The target was a DUF3597 domain-containing protein from Pseudomonadota.

Target sequence, possibly a single domain of the protein: MDVVGKLEDLAARHPEKLNWKTSIVDLLKLLDLDSSPQARKELAGELGCPPEKMGDSAQMNTWLHKAVLQKLAENGGNVPPELLH

Starting nanobody (VHH), numbered sequentially along the chain: QVQLQESGGGLVQAGGSLRLSCAASGRGVRRMAFGWYRQAPGKEREFVATIGPGGETNYADSVKGRFTISRDNAKNTVYLQMNSLKPEDTAVYYCAAISIFTWVIGGEFDEDKSYWGQGTQVTVSS

Co-folded model of the target and the binder:
């Protein structure tokens, strides 16, 4: 299974152009998940974001983007290493 | 851990209606996808309906137009409204849940990645 292929298929059918490879907001929109600031904070906490990153939106969002891609890889296949910086 | 508890089953005459409920508790249940499956005696468990965290639904052909799956995220409860019931709908109905990360990549409800309830009996008399 190819997670990127699945995400690209979703992106092709999405009414907005989503920069899901670089934006956690767009990645969550692509997955049809609540992408609001509060929802991102809740999800980051659920996924185990270090407390020192929870207080800085930029650090939290960067961490969360990687964490979501890692979870997709764990549940559905490979993600290219370049997306998991 | 996620826990699921079904309720609302019972005995009903053909043509009747029932509404099943599945109360979900545990971390992250709001972001899970849910499904209803059923198993009649001597048969394999079969798919009935699914609902995603954003409300997307799918149904088995045998129940389309008669059954409706829905969810109330404030109560963390999933419902199955069953109308125009037939004797062949007689089964134990199970609620199931999987993580959103499994759902979005087309994953299936199975023993390894799914949470299951204990089931509720639905019996439709002719």
């Amino acid at each position: 299974m190819d997670v990127v292929g699945k995400l690209e298929d979703l992106a092709a059918r999405h009414p907005e152009k989503l920069n899901w490879k670089t934006s956690i907001v767009d990645l969550l929109k692509l997955l049809d998940l609540d992408s609001s600031p509060q929802a991102r904070k809740e999800l980051a906490g659920e996924l185990g974001c270090p407390p020192e990153k929870m207080g800085d939106s930029a650090q939290m969002n960067t961490w969360l983007h990687k964490a979501v891609l890692q979870k997709l890889a764990e549940n559905g296949g490979n993600v290219p290493p370049e997306l998991l910086h | 851990q996620v826990q699921l508890q079904e309720s609302g089953g019972g005995l009903v005459q053909a043509g009747g209606s029932l509404r099943l409920s599945c109360a979900a508790s545990g971390r992250g249940v709001r972001r899970m996808a849910f499904g209803w499956y059923r198993q009649a005696p001597g048969k394999e468990r079969e798919f009935v309906a699914t609902i995603g965290p954003g409300g997307e639904t799918n149904y088995a052909d045998s129940v389309k137009g008669r059954f409706t799956i829905s969810r109330d995220n404030a109560k963390n409860t999933v419902y199955l409204q069953m109308n125009s019931l037939k004797p062949e709908d007689t089964a134990v109905y199970y609620c199931a849940a999987i993580s959103i990360f499994t759902w979005v990549i087309g994953g299936e409800f199975d023993e390894d990645k799914s949470y299951w309830g204990q089931g509720t009996q639905v019996t439709v008399s002719s």

All structures and binding outcomes here were computed, with no affinity measurement behind them.

## Step 1: V104H

V104H, in the binder's CDR3, was predicted to be neutral. Neither the valine nor the histidine version could be placed reliably on the target, so there were no contacts to interpret. The starting design remained the incumbent.

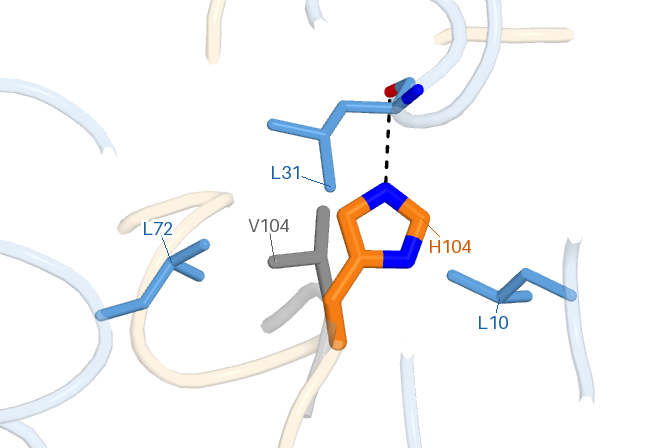
V104H, with the old side chain in gray, the new one in orange, and target residues Leu10, Leu31 and Leu72 in blue. Throughout, dashed lines are the polar contacts of just the one model drawn; the text counts only contacts that most of the models share.

## Step 2: R27Y/F101I

Pairing R27Y in CDR1 with F101I in CDR3 gave a poorer predicted binder. The binding mode was uncertain before and after, and the loss could not be assigned to either change. Both were dropped.

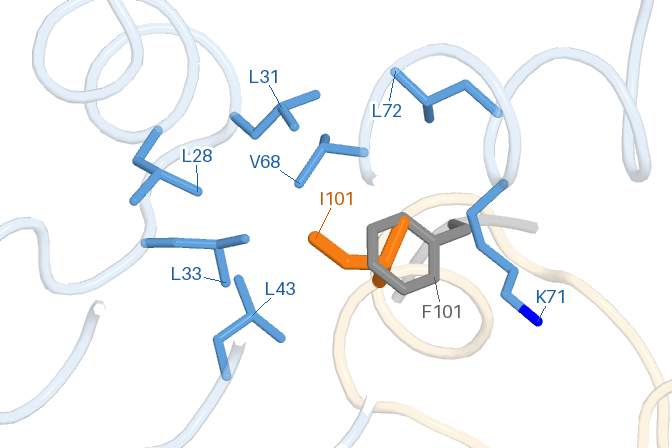
F101I with target residues Leu28, Leu31, Leu33, Leu43, Val68, Lys71 and Leu72.

## Step 3: T102S

The calculation favored T102S in CDR3. A well-defined complex now emerged, in which Ser102 lay against target Asn75 and hydrogen-bonded to it. Serine keeps threonine's hydroxyl but lacks its methyl group, so the branched residue may have crowded this spot or constrained the loop. The variant became the incumbent.

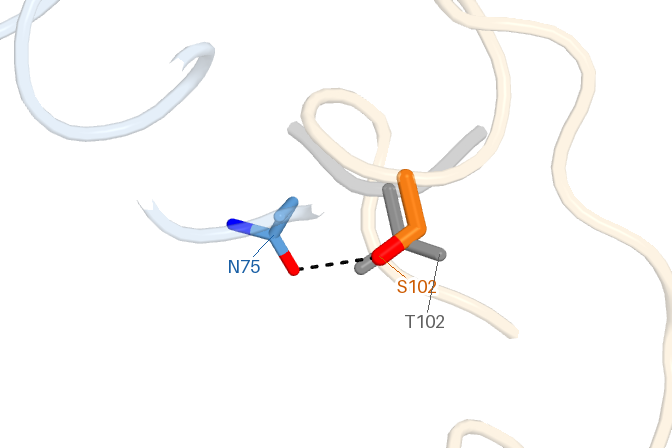
T102S beside target Asn75.

## Step 4: F101Q

F101Q was predicted to be strongly deleterious. In the incumbent's CDR3, Phe101 rested against target Lys71 and Leu72; with glutamine, the binder no longer had a dependable placement. A polar amide was probably a poor substitute for a ring lying on leucine and the hydrocarbon stem of lysine. Phe101 was kept.

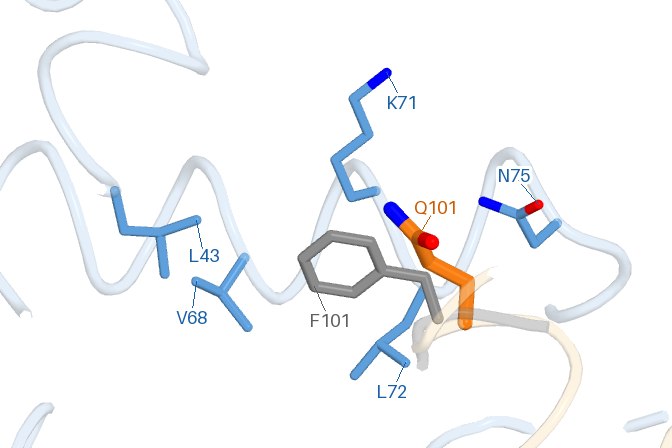
F101Q laid onto the earlier design's pose, with target Leu43, Val68, Lys71, Leu72 and Asn75.

## Step 5: R27Y/F101T

R27Y/F101T was a far poorer predicted binder and was discarded. The binder's Arg27 had touched target Glu46, and its Phe101 had met Lys71 and Leu72, whereas the variant gave no trustworthy complex. Step 4 made removal of the ring a plausible cause, although the effect of Tyr27 was not separated out.

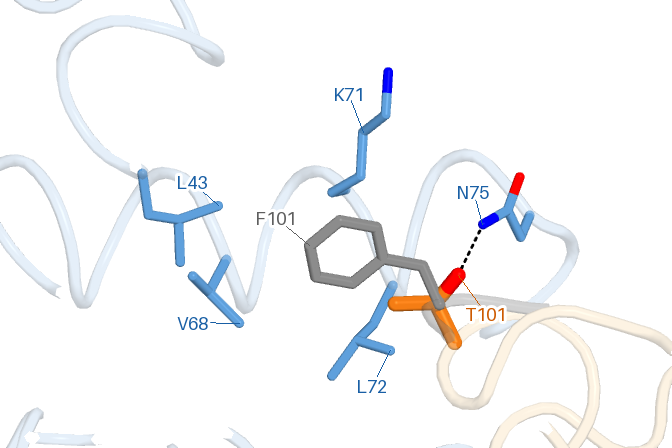
F101T among target residues Leu43, Val68, Lys71, Leu72 and Asn75.

## Step 6: I100G/G106F

Together, the CDR3 changes I100G/G106F were predicted to be neutral. Glycine gave up Ile100's packing against target Leu33. Phe106 settled on target Asn75 and Gly76, whereas Gly106 had only grazed Met1 and Lys6.

Elsewhere, the binder's Phe101 reached target Leu31 and Leu33, its Gly54 backbone bonded to Asp32, and its Ile105 left Gly76. Gains and losses may have cancelled, and the incumbent stood.

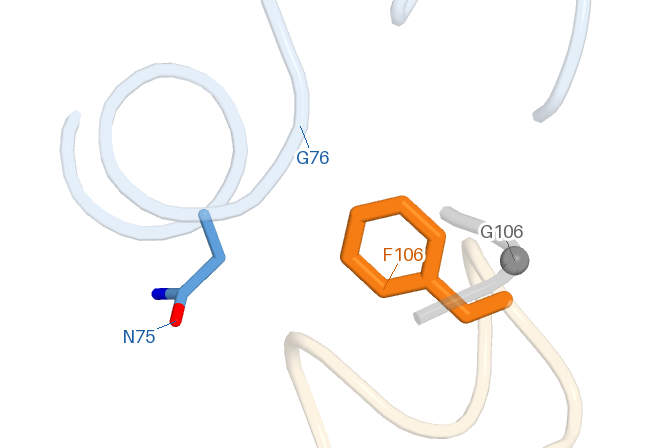
G106F with target Asn75 and Gly76.

## Step 7: E56R

E56R, a charge reversal in CDR2, was strongly favored by the calculation. Glu56 had held a negative charge near target Asp32, while Arg56 packed against that aspartate. The binder's Gly54 backbone also gained hydrogen bonds to Asp32, including a main-chain pairing. Binder Phe101 picked up target Leu31, and binder Arg27 lost touch with Glu46.

Relief of charge repulsion probably let CDR2 settle against this target loop. The new incumbent carried E56R/T102S.

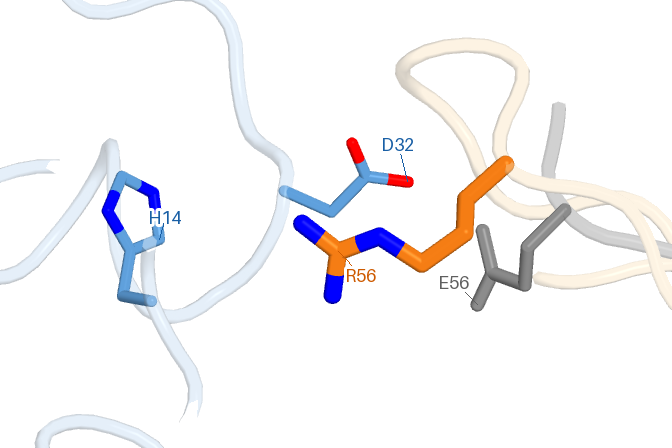
E56R near target His14 and Asp32.

## Step 8: F101N/I105Q

The calculation strongly disfavored F101N/I105Q in CDR3. Phe101 had contacted target Leu31, Lys71 and Leu72, and Ile105 had nestled among target Met1, Val3, Lys6, Leu72, Asn75 and Gly76. With amides at both positions, the binder's placement became uncertain. Lost hydrophobic packing was the likely reason, though the share of each change was unknown. Neither was retained.

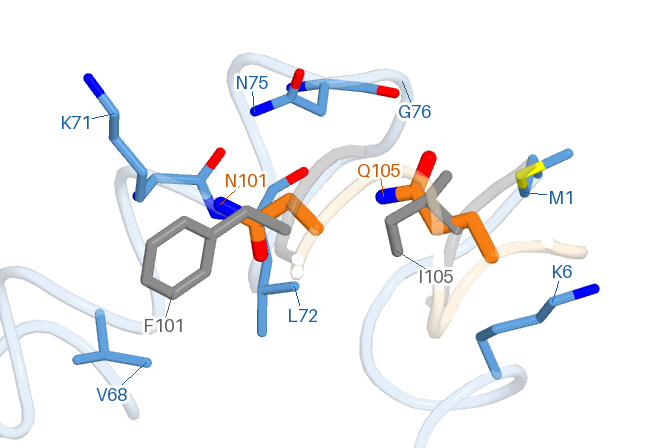
F101N/I105Q laid onto the earlier design's pose, with target Met1, Lys6, Val68, Lys71, Leu72, Asn75 and Gly76.

## Step 9: I105L

I105L yielded a poorer predicted binder. Leucine kept target Lys6, Leu72 and Asn75 but no longer reached Met1, Val3 or Gly76, and the neighboring binder residue Val104 came away from Leu72. A new hydrogen bond from binder Arg56 to the target's Lys29 backbone did not compensate. Because leucine and isoleucine are isomers, the result suggested that shape mattered here as well as hydrophobicity. Ile105 stayed.

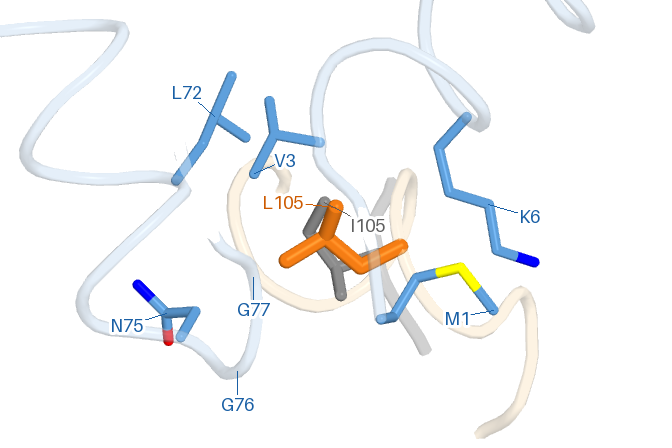
I105L with target Met1, Val3, Lys6, Leu72, Asn75, Gly76 and Gly77.

## Step 10: G54Y/G106R

G54Y in CDR2, combined with G106R in CDR3, was predicted to be beneficial. Tyr54 preserved glycine's backbone hydrogen bonds to target Asp32 and added packing along Asp32, Leu33 and Asp34. Arg106 only brushed target Asn75, where Gly106 had made no consistent contact. The binder's Arg56 also gained hydrogen bonds to the backbone of target Lys29 and Leu30.

The contacts pointed toward fuller coverage of the target loop, but neither change was tested alone. Both entered the incumbent, alongside E56R/T102S.

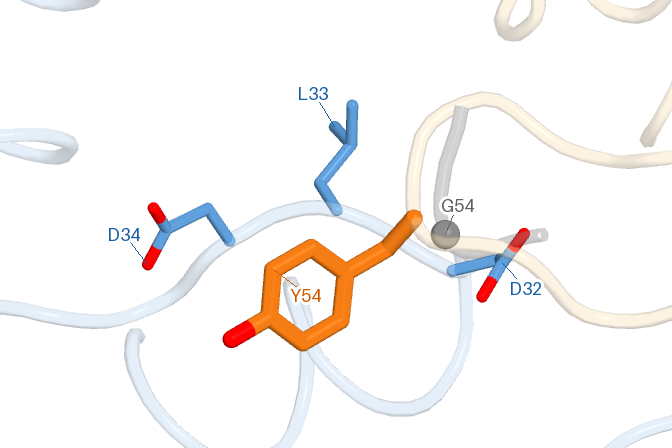
G54Y with target Asp32, Leu33 and Asp34.

## Step 11: R56Y

R56Y in CDR2 was disfavored by the calculation. Tyr56 retained the backbone hydrogen bond to target Asp32 but lost arginine's packing there and its bonds to the Lys29 and Leu30 backbone. Binder Ile105 also slipped off target Met1. A flexible, positive hydrogen-bond donor seemed to suit these carbonyls and the nearby acid better than a neutral ring did, and Arg56 was kept.

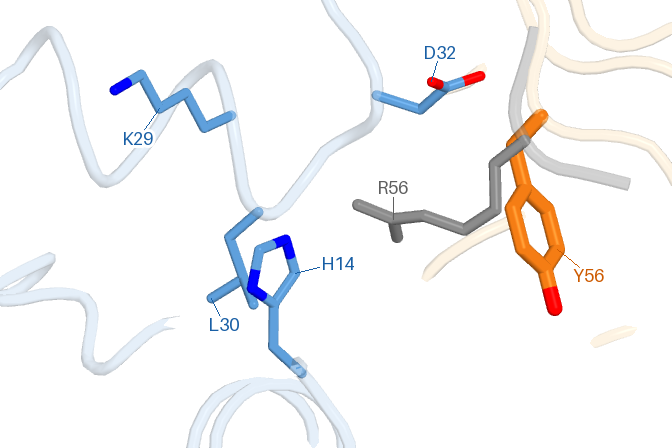
R56Y among target His14, Lys29, Leu30 and Asp32.

## Step 12: G55A

G55A was neither favored nor disfavored by the calculation. Both residues at this CDR2 position hydrogen-bonded to target Asp32 through the backbone. The added methyl apparently neither disturbed that bond nor found anything to pack against. The incumbent was unchanged.

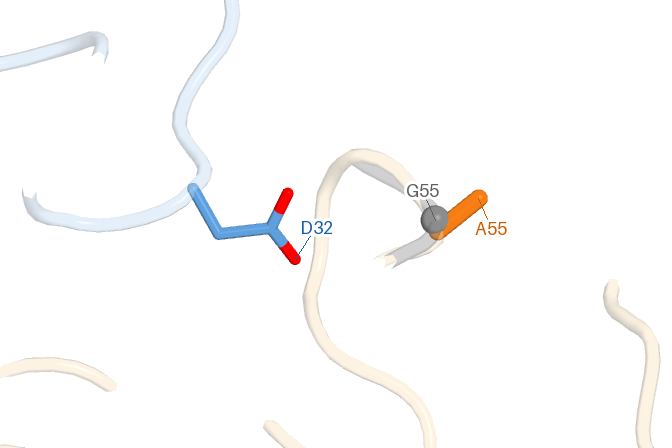
G55A next to target Asp32.

## Step 13: Y54R

The CDR2 change Y54R was predicted to be deleterious. Arg54 still lay along target Asp32, Leu33 and Asp34 and kept a backbone hydrogen bond to Asp32, but the main-chain pairing disappeared. So did the bonds from binder Gly55 to Asp32 and from binder Arg56 to target Lys29 and Leu30, while Phe101 gained target Leu43.

Despite the nearby aspartates, another positive charge did not help, perhaps because it unsettled the loop's hydrogen-bond network. Tyr54 remained.

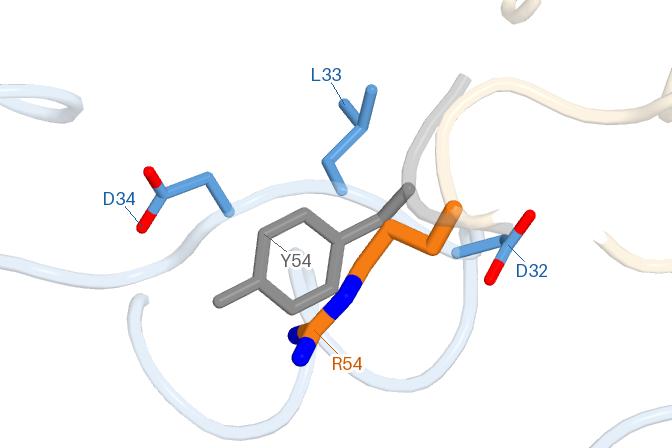
Y54R beside target Asp32, Leu33 and Asp34.

## Step 14: G52T

With G52T in CDR2, the nanobody was a poorer predicted binder. Gly52 had scarcely met target Asp32, whereas threonine both packed against it and hydrogen-bonded to it. However, the binder's Pro53 lost its packing on Asp32, its Tyr54 left Leu33, and its Arg56 lost the bond to Lys29. The added bulk may have bought a local contact by displacing its neighbors. The change was set aside.

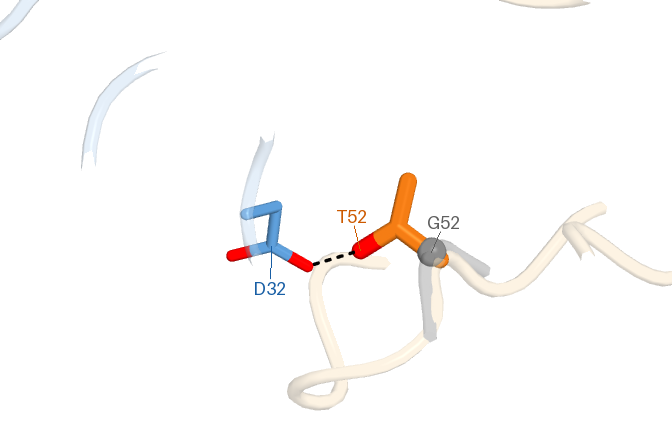
G52T with target Asp32.

## Step 15: I105Q

The calculation disfavored I105Q on its own. Glutamine hydrogen-bonded to the backbone of target Leu72 and Gly76, bonded to Lys6 through its own backbone, and lay against Asn75 and Gly76. It gave up isoleucine's packing on Met1, Val3, Lys6 and Leu72, and binder Phe101 lost target Leu33. The new polar bonds apparently did not repay the lost nonpolar contact, so the incumbent held.

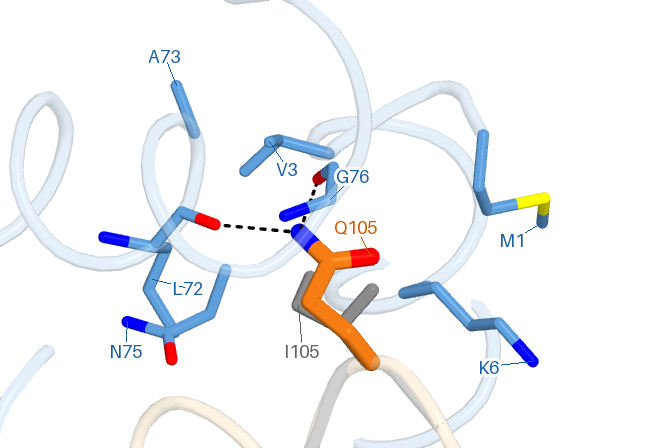
I105Q with target Met1, Val3, Lys6, Leu72, Ala73, Asn75 and Gly76.

## Step 16: F101L

F101L produced a much poorer predicted binder. Phe101 had sat against target Leu33, Lys71 and Leu72, and the leucine variant could not be positioned with any certainty. Hydrophobicity alone therefore seemed insufficient at this CDR3 position, which probably needed the reach and flat face of a ring. The change was not carried forward.

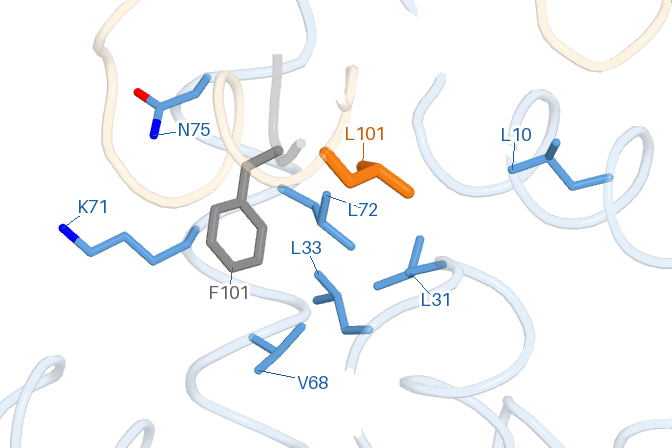
F101L among target Leu10, Leu31, Leu33, Val68, Lys71, Leu72 and Asn75.

## Step 17: F101W

F101W was predicted to be neutral. Tryptophan kept phenylalanine's contacts with target Leu33, Lys71 and Leu72 and extended to Leu43, Val68 and Asn75, while binder Val104 lost target Leu10. This fitted a preference for an aromatic residue, with the wider footprint possibly offset by the loss nearby. The incumbent kept Phe101.

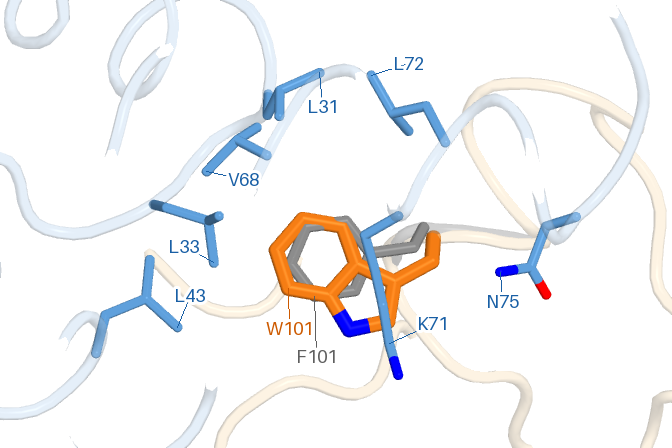
F101W with target Leu31, Leu33, Leu43, Val68, Lys71, Leu72 and Asn75.

## Overall result

The best design of the series was the incumbent from step 10, carrying G54Y/E56R/T102S/G106R. It was a far better predicted binder than the start, and its interface was modelled with confidence.

Final sequence: QVQLQESGGGLVQAGGSLRLSCAASGRGVRRMAFGWYRQAPGKEREFVATIGPYGRTNYADSVKGRFTISRDNAKNTVYLQMNSLKPEDTAVYYCAAISIFSWVIRGEFDEDKSYWGQGTQVTVSS

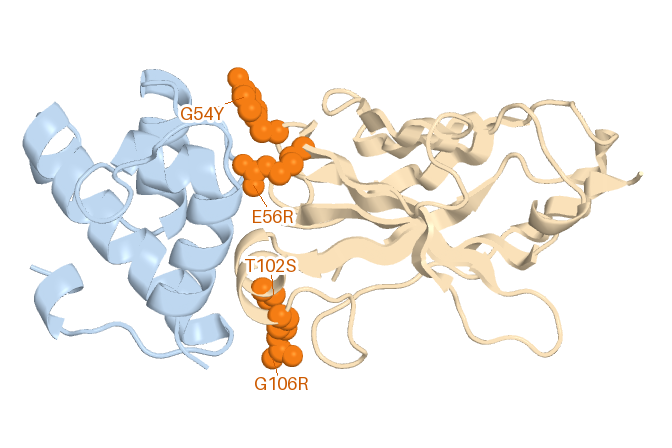
The whole final complex, with the target in pale blue, the binder in pale orange and the side chains that differ from the start as orange spheres.

## What the predictions favored

Against the target's helices, the predictions favored hydrophobic CDR3 side chains of particular shapes. Binder position 101 called for an aromatic ring, phenylalanine or tryptophan, against target Leu33, Lys71 and Leu72. Position 105 did best with isoleucine, which reached target Met1 and Val3, and at 102 serine, bonded to target Asn75, was preferred to threonine. The binder's Ile100 and Val104 added packing on target leucines, though their individual importance was not established.

Around target Asp32, the calculation favored a CDR2 lying close enough for backbone hydrogen bonds, with glycine at 52, tyrosine rather than arginine at 54, glycine or alanine at 55, and arginine at 56. In CDR1, Arg30 and Arg31 formed modelled salt bridges with target Glu42 and Glu46, respectively, but were never varied. Binder Arg106 made little contact, and its own contribution remained unknown.

The choices to avoid, by these predictions, were a negative charge at binder position 56, a nonaromatic residue at 101, and leucine or a polar amide at 105. Changes that gained a hydrogen bond while giving up established packing, as Thr52 and Gln105 did, were also disfavored.